The starting design was a 68-residue minibinder modelled against the hydrogenase maturation factor HypA from Nitrosomonadales.

Target sequence: MTIRKEQAMHEMSLAEGVLQLIDEAGKREGFQRVTGVWLEIGKLAAVETEALRFCFDAVTRGSIAEGARLEILALPGQGWCMECAETVPMNESLDACPRCGGYQLQVTGGTEMRVKELEVE

Starting design: QEYREPKELDTEEEAFEYLEREADGRRAYVEILPYTDRKGDKWDVYLLYVEDENGEYVAYAGAMVKVQ

A model of the two together, with the target as the first chain:
């Protein structure tokens, strides 16, 4: 087993950001316990969802979201195909255009993350 | 679909021993992530990635150790 010093900073930072949003919502709305969190994450956001789950569980220890269920919903990716001059679906950053088979795609959507819904008490 | 909370352990040695058992001889690697909790305590979070059937590395187990 080899130790990599690669950083999963994206997933940890993402989890911390989600908790910050949860805390702010709790202060604003008056809830003190979150039992479920639904995230929408673009397929092209380069997020490893199982790593995000571990980071989320670590980050939420001792918070109002400790033990909360985390549901991750994939959002479709989109790219502009220069050959076809239209927007086409993209599932991965290196996908070929589904219409022409070319690789002249510019990502136009599917890199975002947002908190869709919170289940509170 | 099942979430797995990182296992709190006392030392890095314990974390690697645990994660080696979880890897169960599979091709795997560990990433170490520093984290400061809300009390100001510092942790190292260890994420074990194992190779799946498609050759993709997926986070499979986690441990966390408080930094001295």
């Amino acid at each position: 087993m080899t130790i990599r010093k690669e950083q999963a900073m994206h997933e940890m930072s993402l989890a911390e950001g989600v908790l910050q949003l949860i805390d702010e919502a709790g202060k604003r709305e008056g809830f003190q316990r979150v039992t479920g969190v639904w995230l929408e994450i673009g397929k092209l956001a380069a997020v490893e969802t199982e790593a995000l789950r571990f980071c989320f569980d670590a980050v939420t220890r001792g918070s109002i979201a400790e033990g909360a269920r985390l549901e991750i919903l994939a959002l479709p990716g989109q790219g502009w195909c220069m050959e076809c001059a239209e927007t086409v679906p993209m599932n991965e950053s290196l996908d070929a255009c589904p219409r022409c088979g070319g690789y002249q795609l510019q990502v136009t959507g599917g890199t975002e993350m947002r908190v869709k819904e919170l289940e509170v008490e | 679909q099942e979430y797995r909370e990182p296992k709190e352990l006392d030392t890095e040695e314990e974390a690697f021993e645990y994660l080696e058992r979880e890897a169960d001889g599979r091709r795997a690697y560990v990433e170490i992530l520093p984290y400061t909790d809300r009390k100001g305590d510092k942790w190292d979070v260890y994420l074990l990635y194992v190779e799946d059937e498609n050759g993709e590395y997926v986070a499979y187990a986690g441990a966390m150790v408080k930094v001295q």

The binder laid its strands across the target's helices. Its L33, Y35 and V45 gathered around target M12, while R4, P6, L47 and A59 met target F54. Salt bridges joined binder E5 and E8 to target R61, and binder R38 to target D23.

All structures and effects on binding here were computed, so they are plausible estimates rather than measurements. Each variant was made from the template, the best design so far, and compared with it.

## Variant 1: position 43

Changing W to Y at position 43 was predicted to diminish binding. On the second strand, W43 had only grazed target R61, yet the variant could not be placed reliably. That faint contact did not explain the result.

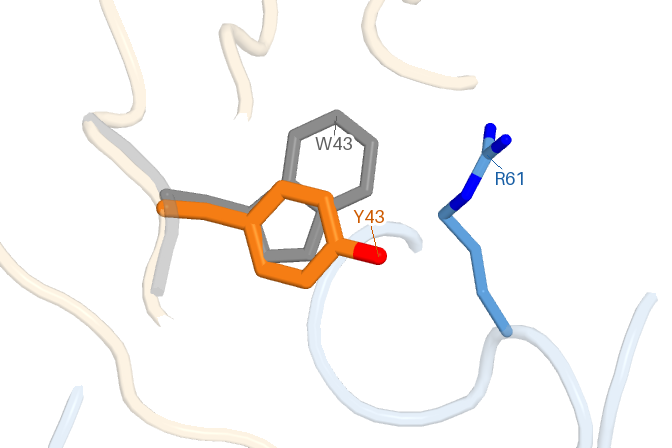
W to Y at position 43 beside target R61, with the old side chain gray, the new one orange and the target residue blue. Dashes in these pictures mark polar contacts in a single prediction; the text follows the consensus of the predictions, so the two can differ.

## Variant 2: position 33

With L to W at position 33, the design scored far below the template. L33, on the first strand, had rested against target A8 and M12. No dependable binding arrangement emerged with tryptophan, suggesting that its large ring did not fit there.

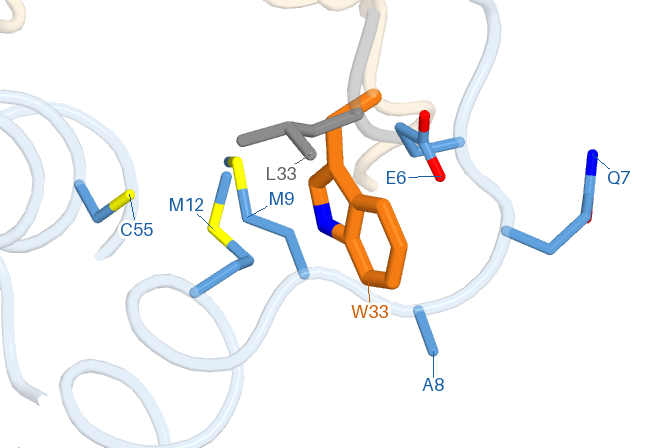
L to W at position 33, with target A8, M9, M12 and C55.

## Variant 3: position 33

The substitution L to I at position 33 was predicted to boost binding, and this variant became the template. Isoleucine kept the contacts with target A8 and M12. Binder P34 now met target M9 and binder E5 leaned on target R61, while binder F16 left target M1. A similarly sized hydrophobic side chain, branched nearer the backbone, may have seated the strand better.

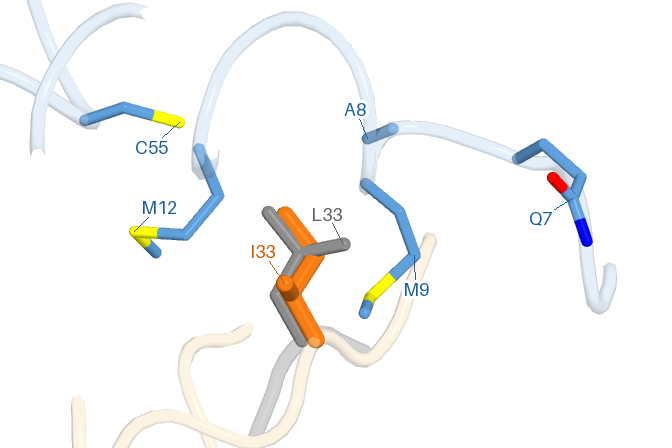
L to I at position 33, with target A8, M9, M12 and C55.

## Variant 4: positions 3, 6, 16 and 62

Combining Y to R at position 3, P to V at 6, F to N at 16 and G to R at 62 was predicted to destabilize the complex severely. Binder P6 had touched target F54 and A58, and binder F16 target I3, but the variant had no trustworthy placement. Arginine replacing a tiny glycine near target F54 could have caused crowding, though no substitution was tested alone.

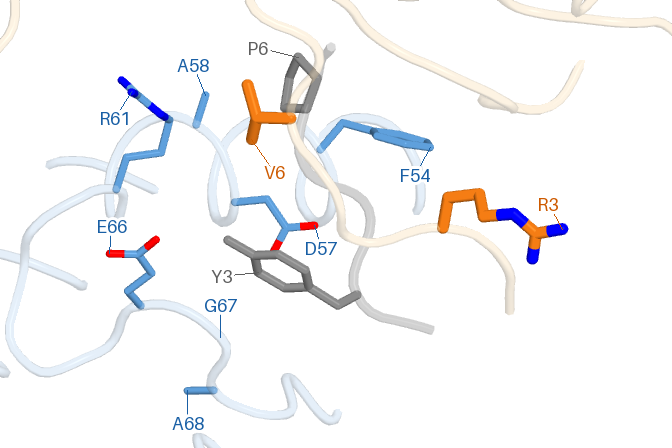
P to V at position 6 and Y to R at position 3, with target F54, D57, A58 and R61.

## Variant 5: position 28

Changing A to S at position 28 left predicted binding about the same, and the template stayed. Both first-strand residues made a backbone hydrogen bond with target T2, an interaction that needs no particular side chain.

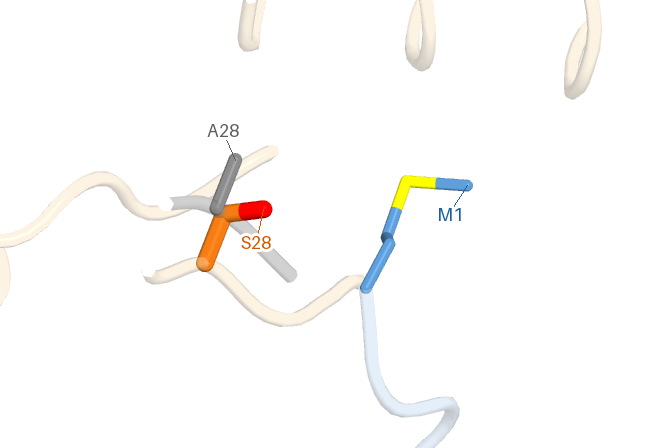
A to S at position 28, near target M1.

## Variant 6: position 4

The modelled interface improved with R to Y at position 4, which was carried forward. In this loop, arginine had formed a salt bridge with target E50, touched F54 and made a backbone hydrogen bond to D57. Tyrosine hydrogen-bonded to target E50 and lay against E50, R53, F54 and D57. Its ring probably covered this helix face more fully while its hydroxyl preserved a polar link.

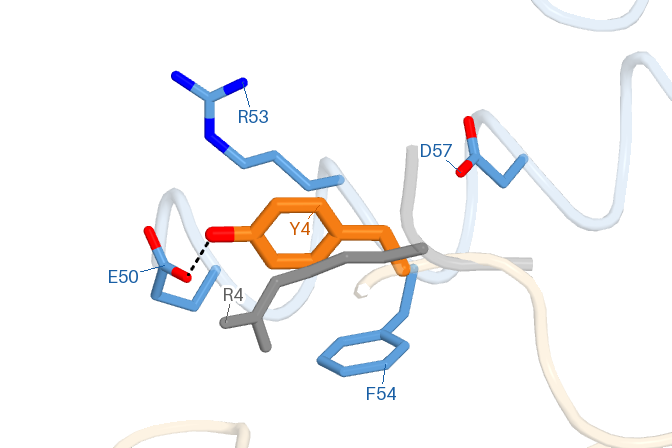
R to Y at position 4, with target E50, R53, F54 and D57.

## Variant 7: position 45

With V to E at position 45, the design was predicted to bind far worse. Both second-strand residues contacted target M12, but binder E31 and I33 lost their contacts with target A8. The likely cost was burying a charge, which prefers water, against a nonpolar patch.

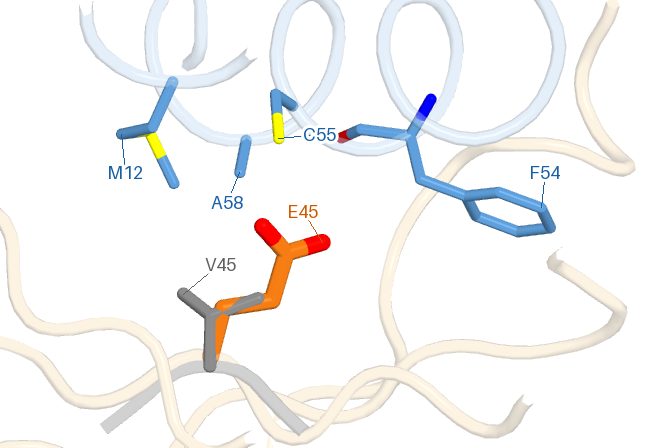
V to E at position 45, with target M12, F54, C55 and A58.

## Variant 8: positions 4, 8, 19 and 30

Together, Y to F at position 4, E to T at 8, L to I at 19 and V to L at 30 scored far below the template. Lacking the hydroxyl, binder F4 lost the hydrogen bond to target E50 and retained only F54 as a partner. Binder T8 offered target R61 a hydrogen bond in place of a salt bridge. New contacts from binder I19 and L30 to target M1 and I3 apparently did not compensate, although the individual effects could not be separated.

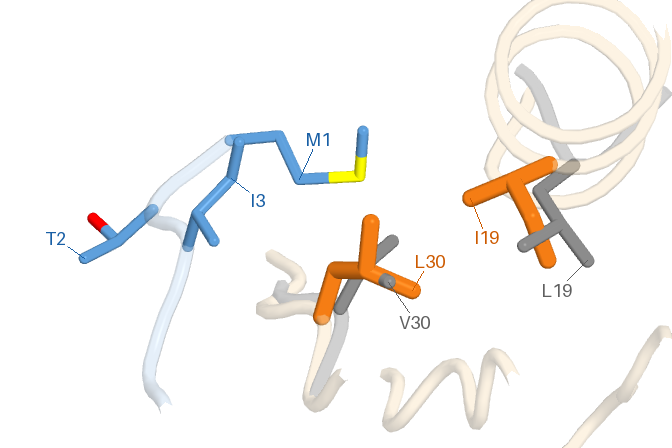
V to L at position 30 and L to I at position 19, with target M1, T2 and I3.

## Variant 9: position 8

The substitution E to D at position 8 scored level with the template and was not kept. The shorter acid still formed the salt bridge from the loop to target R61.

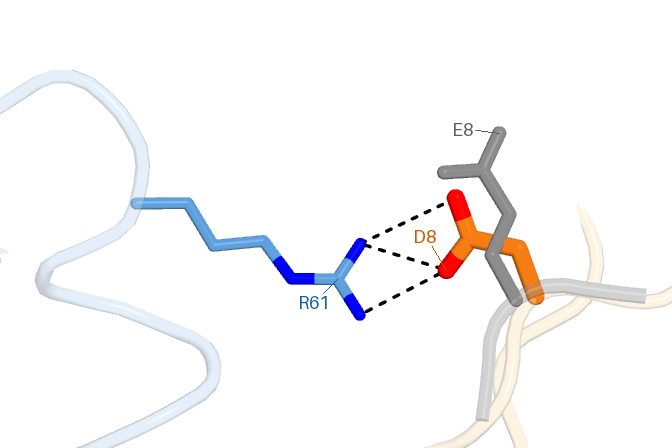
E to D at position 8, beside target R61.

## Variant 10: positions 6, 30, 35 and 49

After P to H at position 6, V to I at 30, Y to P at 35 and Y to V at 49, the modelled interface deteriorated sharply. Binder Y35 had covered target M12, E16 and V59, whereas proline only brushed the first two. Binder V49 lost the contact with target A51, though binder H6 gained hydrogen bonds to target F54 and D57. Proline, which lacks a backbone NH and often disrupts strands, was a plausible but unproven cause.

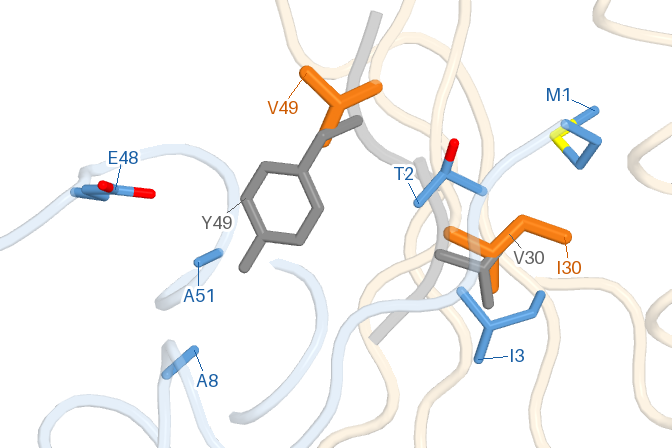
V to I at position 30 and Y to V at position 49, with target M1, I3, E48 and A51.

## Variant 11: positions 3, 6, 16 and 29

The combination of Y to N at position 3, P to V at 6, F to M at 16 and Y to N at 29 was predicted to stabilize the complex, and all four entered the template. Binder P6 had rested on target D57 and A58; valine met target F54 and made backbone hydrogen bonds to D57 and R61. Binder N3 remained marginal to the interface, and M16 and N29 engaged the target less than their predecessors. Replacing proline frees a backbone NH, which may have helped, but V6 was never isolated and had also appeared in the poorly scoring variant 4.

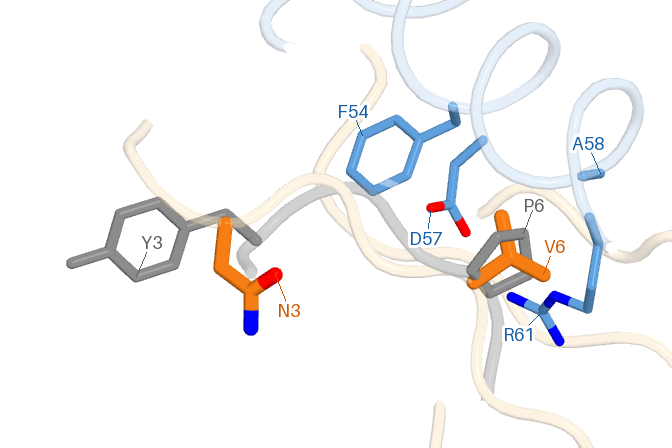
P to V at position 6 and Y to N at position 3, with target F54, D57, A58 and R61.

## Variant 12: positions 4, 44, 47 and 60

Changing Y to M at position 4, D to H at 44, L to E at 47 and Y to S at 60 was predicted to diminish binding greatly. Binder M4 kept tyrosine's neighbours but lost the hydrogen bond to target E50. Binder E47 set a charge against target A51 and F54, where leucine had met F54. Either could have been costly; positions 44 and 60 had little target contact before or after.

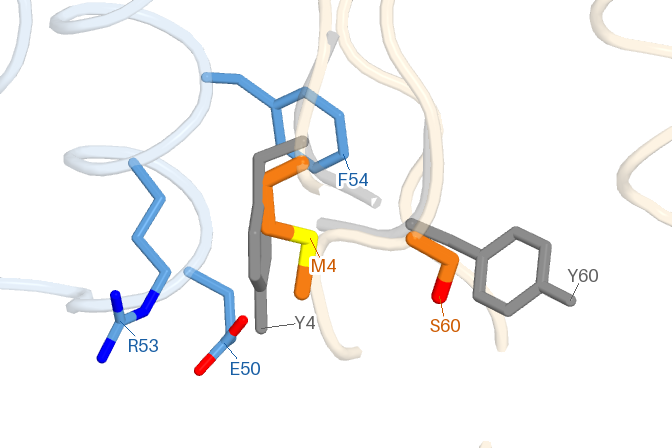
Y to M at position 4 and Y to S at position 60, with target E50, R53 and F54.

## Variant 13: position 8

With E to S at position 8, predicted binding hardly changed, and the template was retained. Serine gave up the salt bridge and scarcely reached target R61, suggesting that this charge pair contributed little.

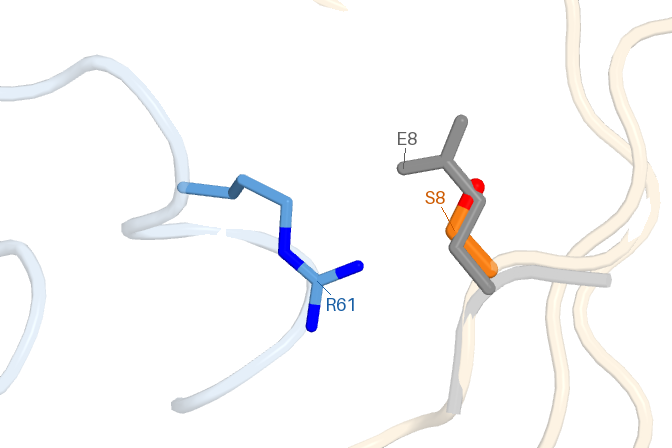
E to S at position 8, beside target R61.

## Variant 14: position 49

The substitution Y to L at position 49 scored on a par with the template and was not adopted. On the second strand, tyrosine had only skimmed target A8, E48 and A51, so leucine's lack of lasting contact probably cost little.

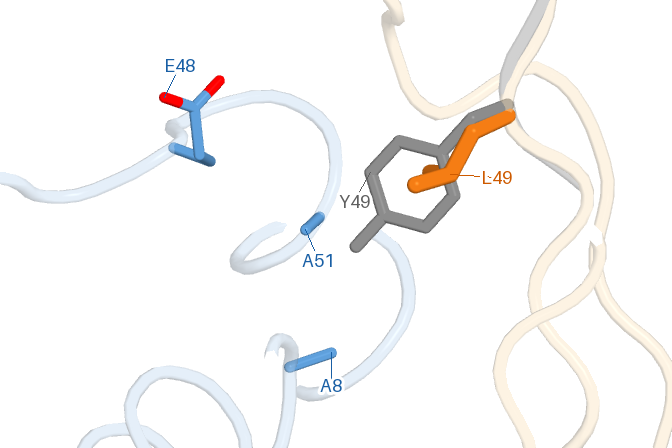
Y to L at position 49, with target A8, E48 and A51.

## Variant 15: positions 4, 8, 30 and 31

Carrying Y to W at position 4, E to W at 8, V to Y at 30 and E to L at 31, this variant was predicted to bind much worse. The binder shifted, with Y30 and I32 forming new backbone hydrogen bonds to the target's N-terminus. Binder W4 kept only target F54, and binder L31 lost the hydrogen bond to target A8. Binder V6 also lost its bonds to target D57 and R61. The new pairing seemed a poor trade for these contacts.

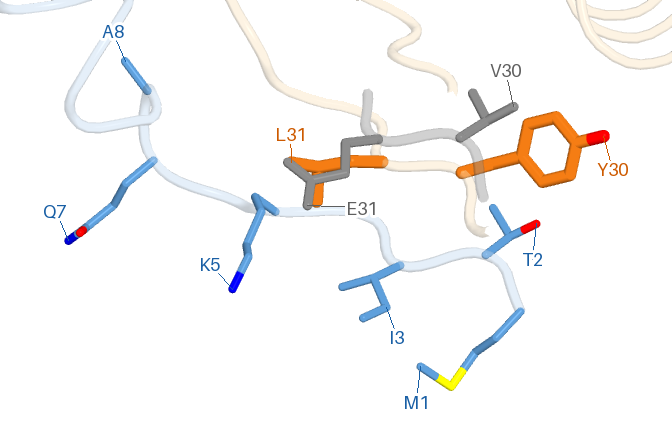
V to Y at position 30 and E to L at position 31, with target M1, T2, I3, K5 and A8.

## Variant 16: positions 5, 16, 38 and 47

The set of E to Q at position 5, M to E at 16, R to I at 38 and L to E at 47 scored far below the template and yielded no reliable placement. Binder R38 had touched target L19 and formed a salt bridge with target D23, which isoleucine cannot make. Glutamate again replaced the leucine facing target F54. Both were plausible causes, since binder E5 and M16 had made only faint contacts.

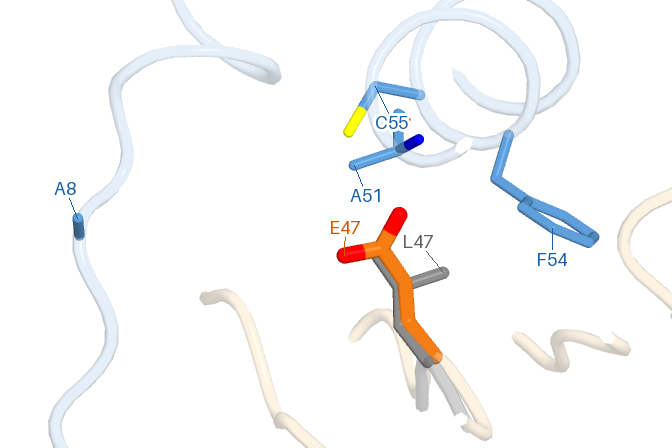
L to E at position 47, with target A8, A51, F54 and C55.

## The resulting design

Variant 11 was the overall best, scoring far above the start with a confidently predicted interface. It carried N3, Y4, V6, M16, N29 and I33 as its substitutions.

Final design: QENYEVKELDTEEEAMEYLEREADGRRANVEIIPYTDRKGDKWDVYLLYVEDENGEYVAYAGAMVKVQ

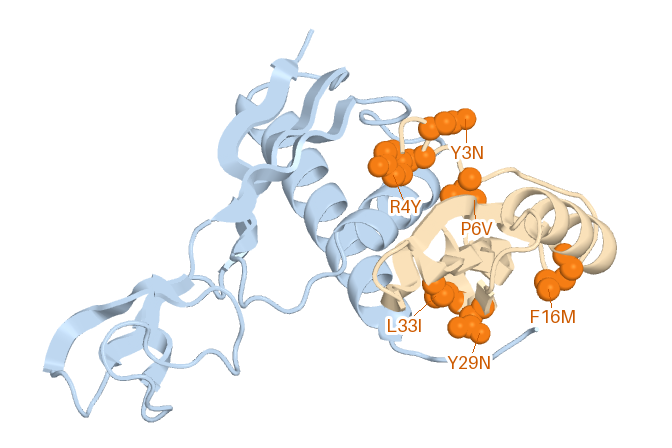
The whole final complex, with the target pale blue, the binder pale orange and side chains differing from the start as orange spheres.

The predictions favored nonpolar cover for target M12 and F54, bordered by polar links. Around M12, they preferred isoleucine at binder position 33, alongside aromatic Y35 and small, hydrophobic V45. Around F54, they favored tyrosine at binder position 4, whose hydroxyl reached target E50. Nonpolar binder V6, L47 and A59 completed that patch, and binder R38 paired with target D23, though none of these was tested alone. Binder positions 8, 28 and 49 tolerated the single substitutions tried.

The clearest things to avoid were tryptophan at binder position 33 and an acid at 45, followed by tyrosine at 43. Combined variants also cautioned, less directly, against an acid at 47, proline at 35 and giving up the tyrosine at 4.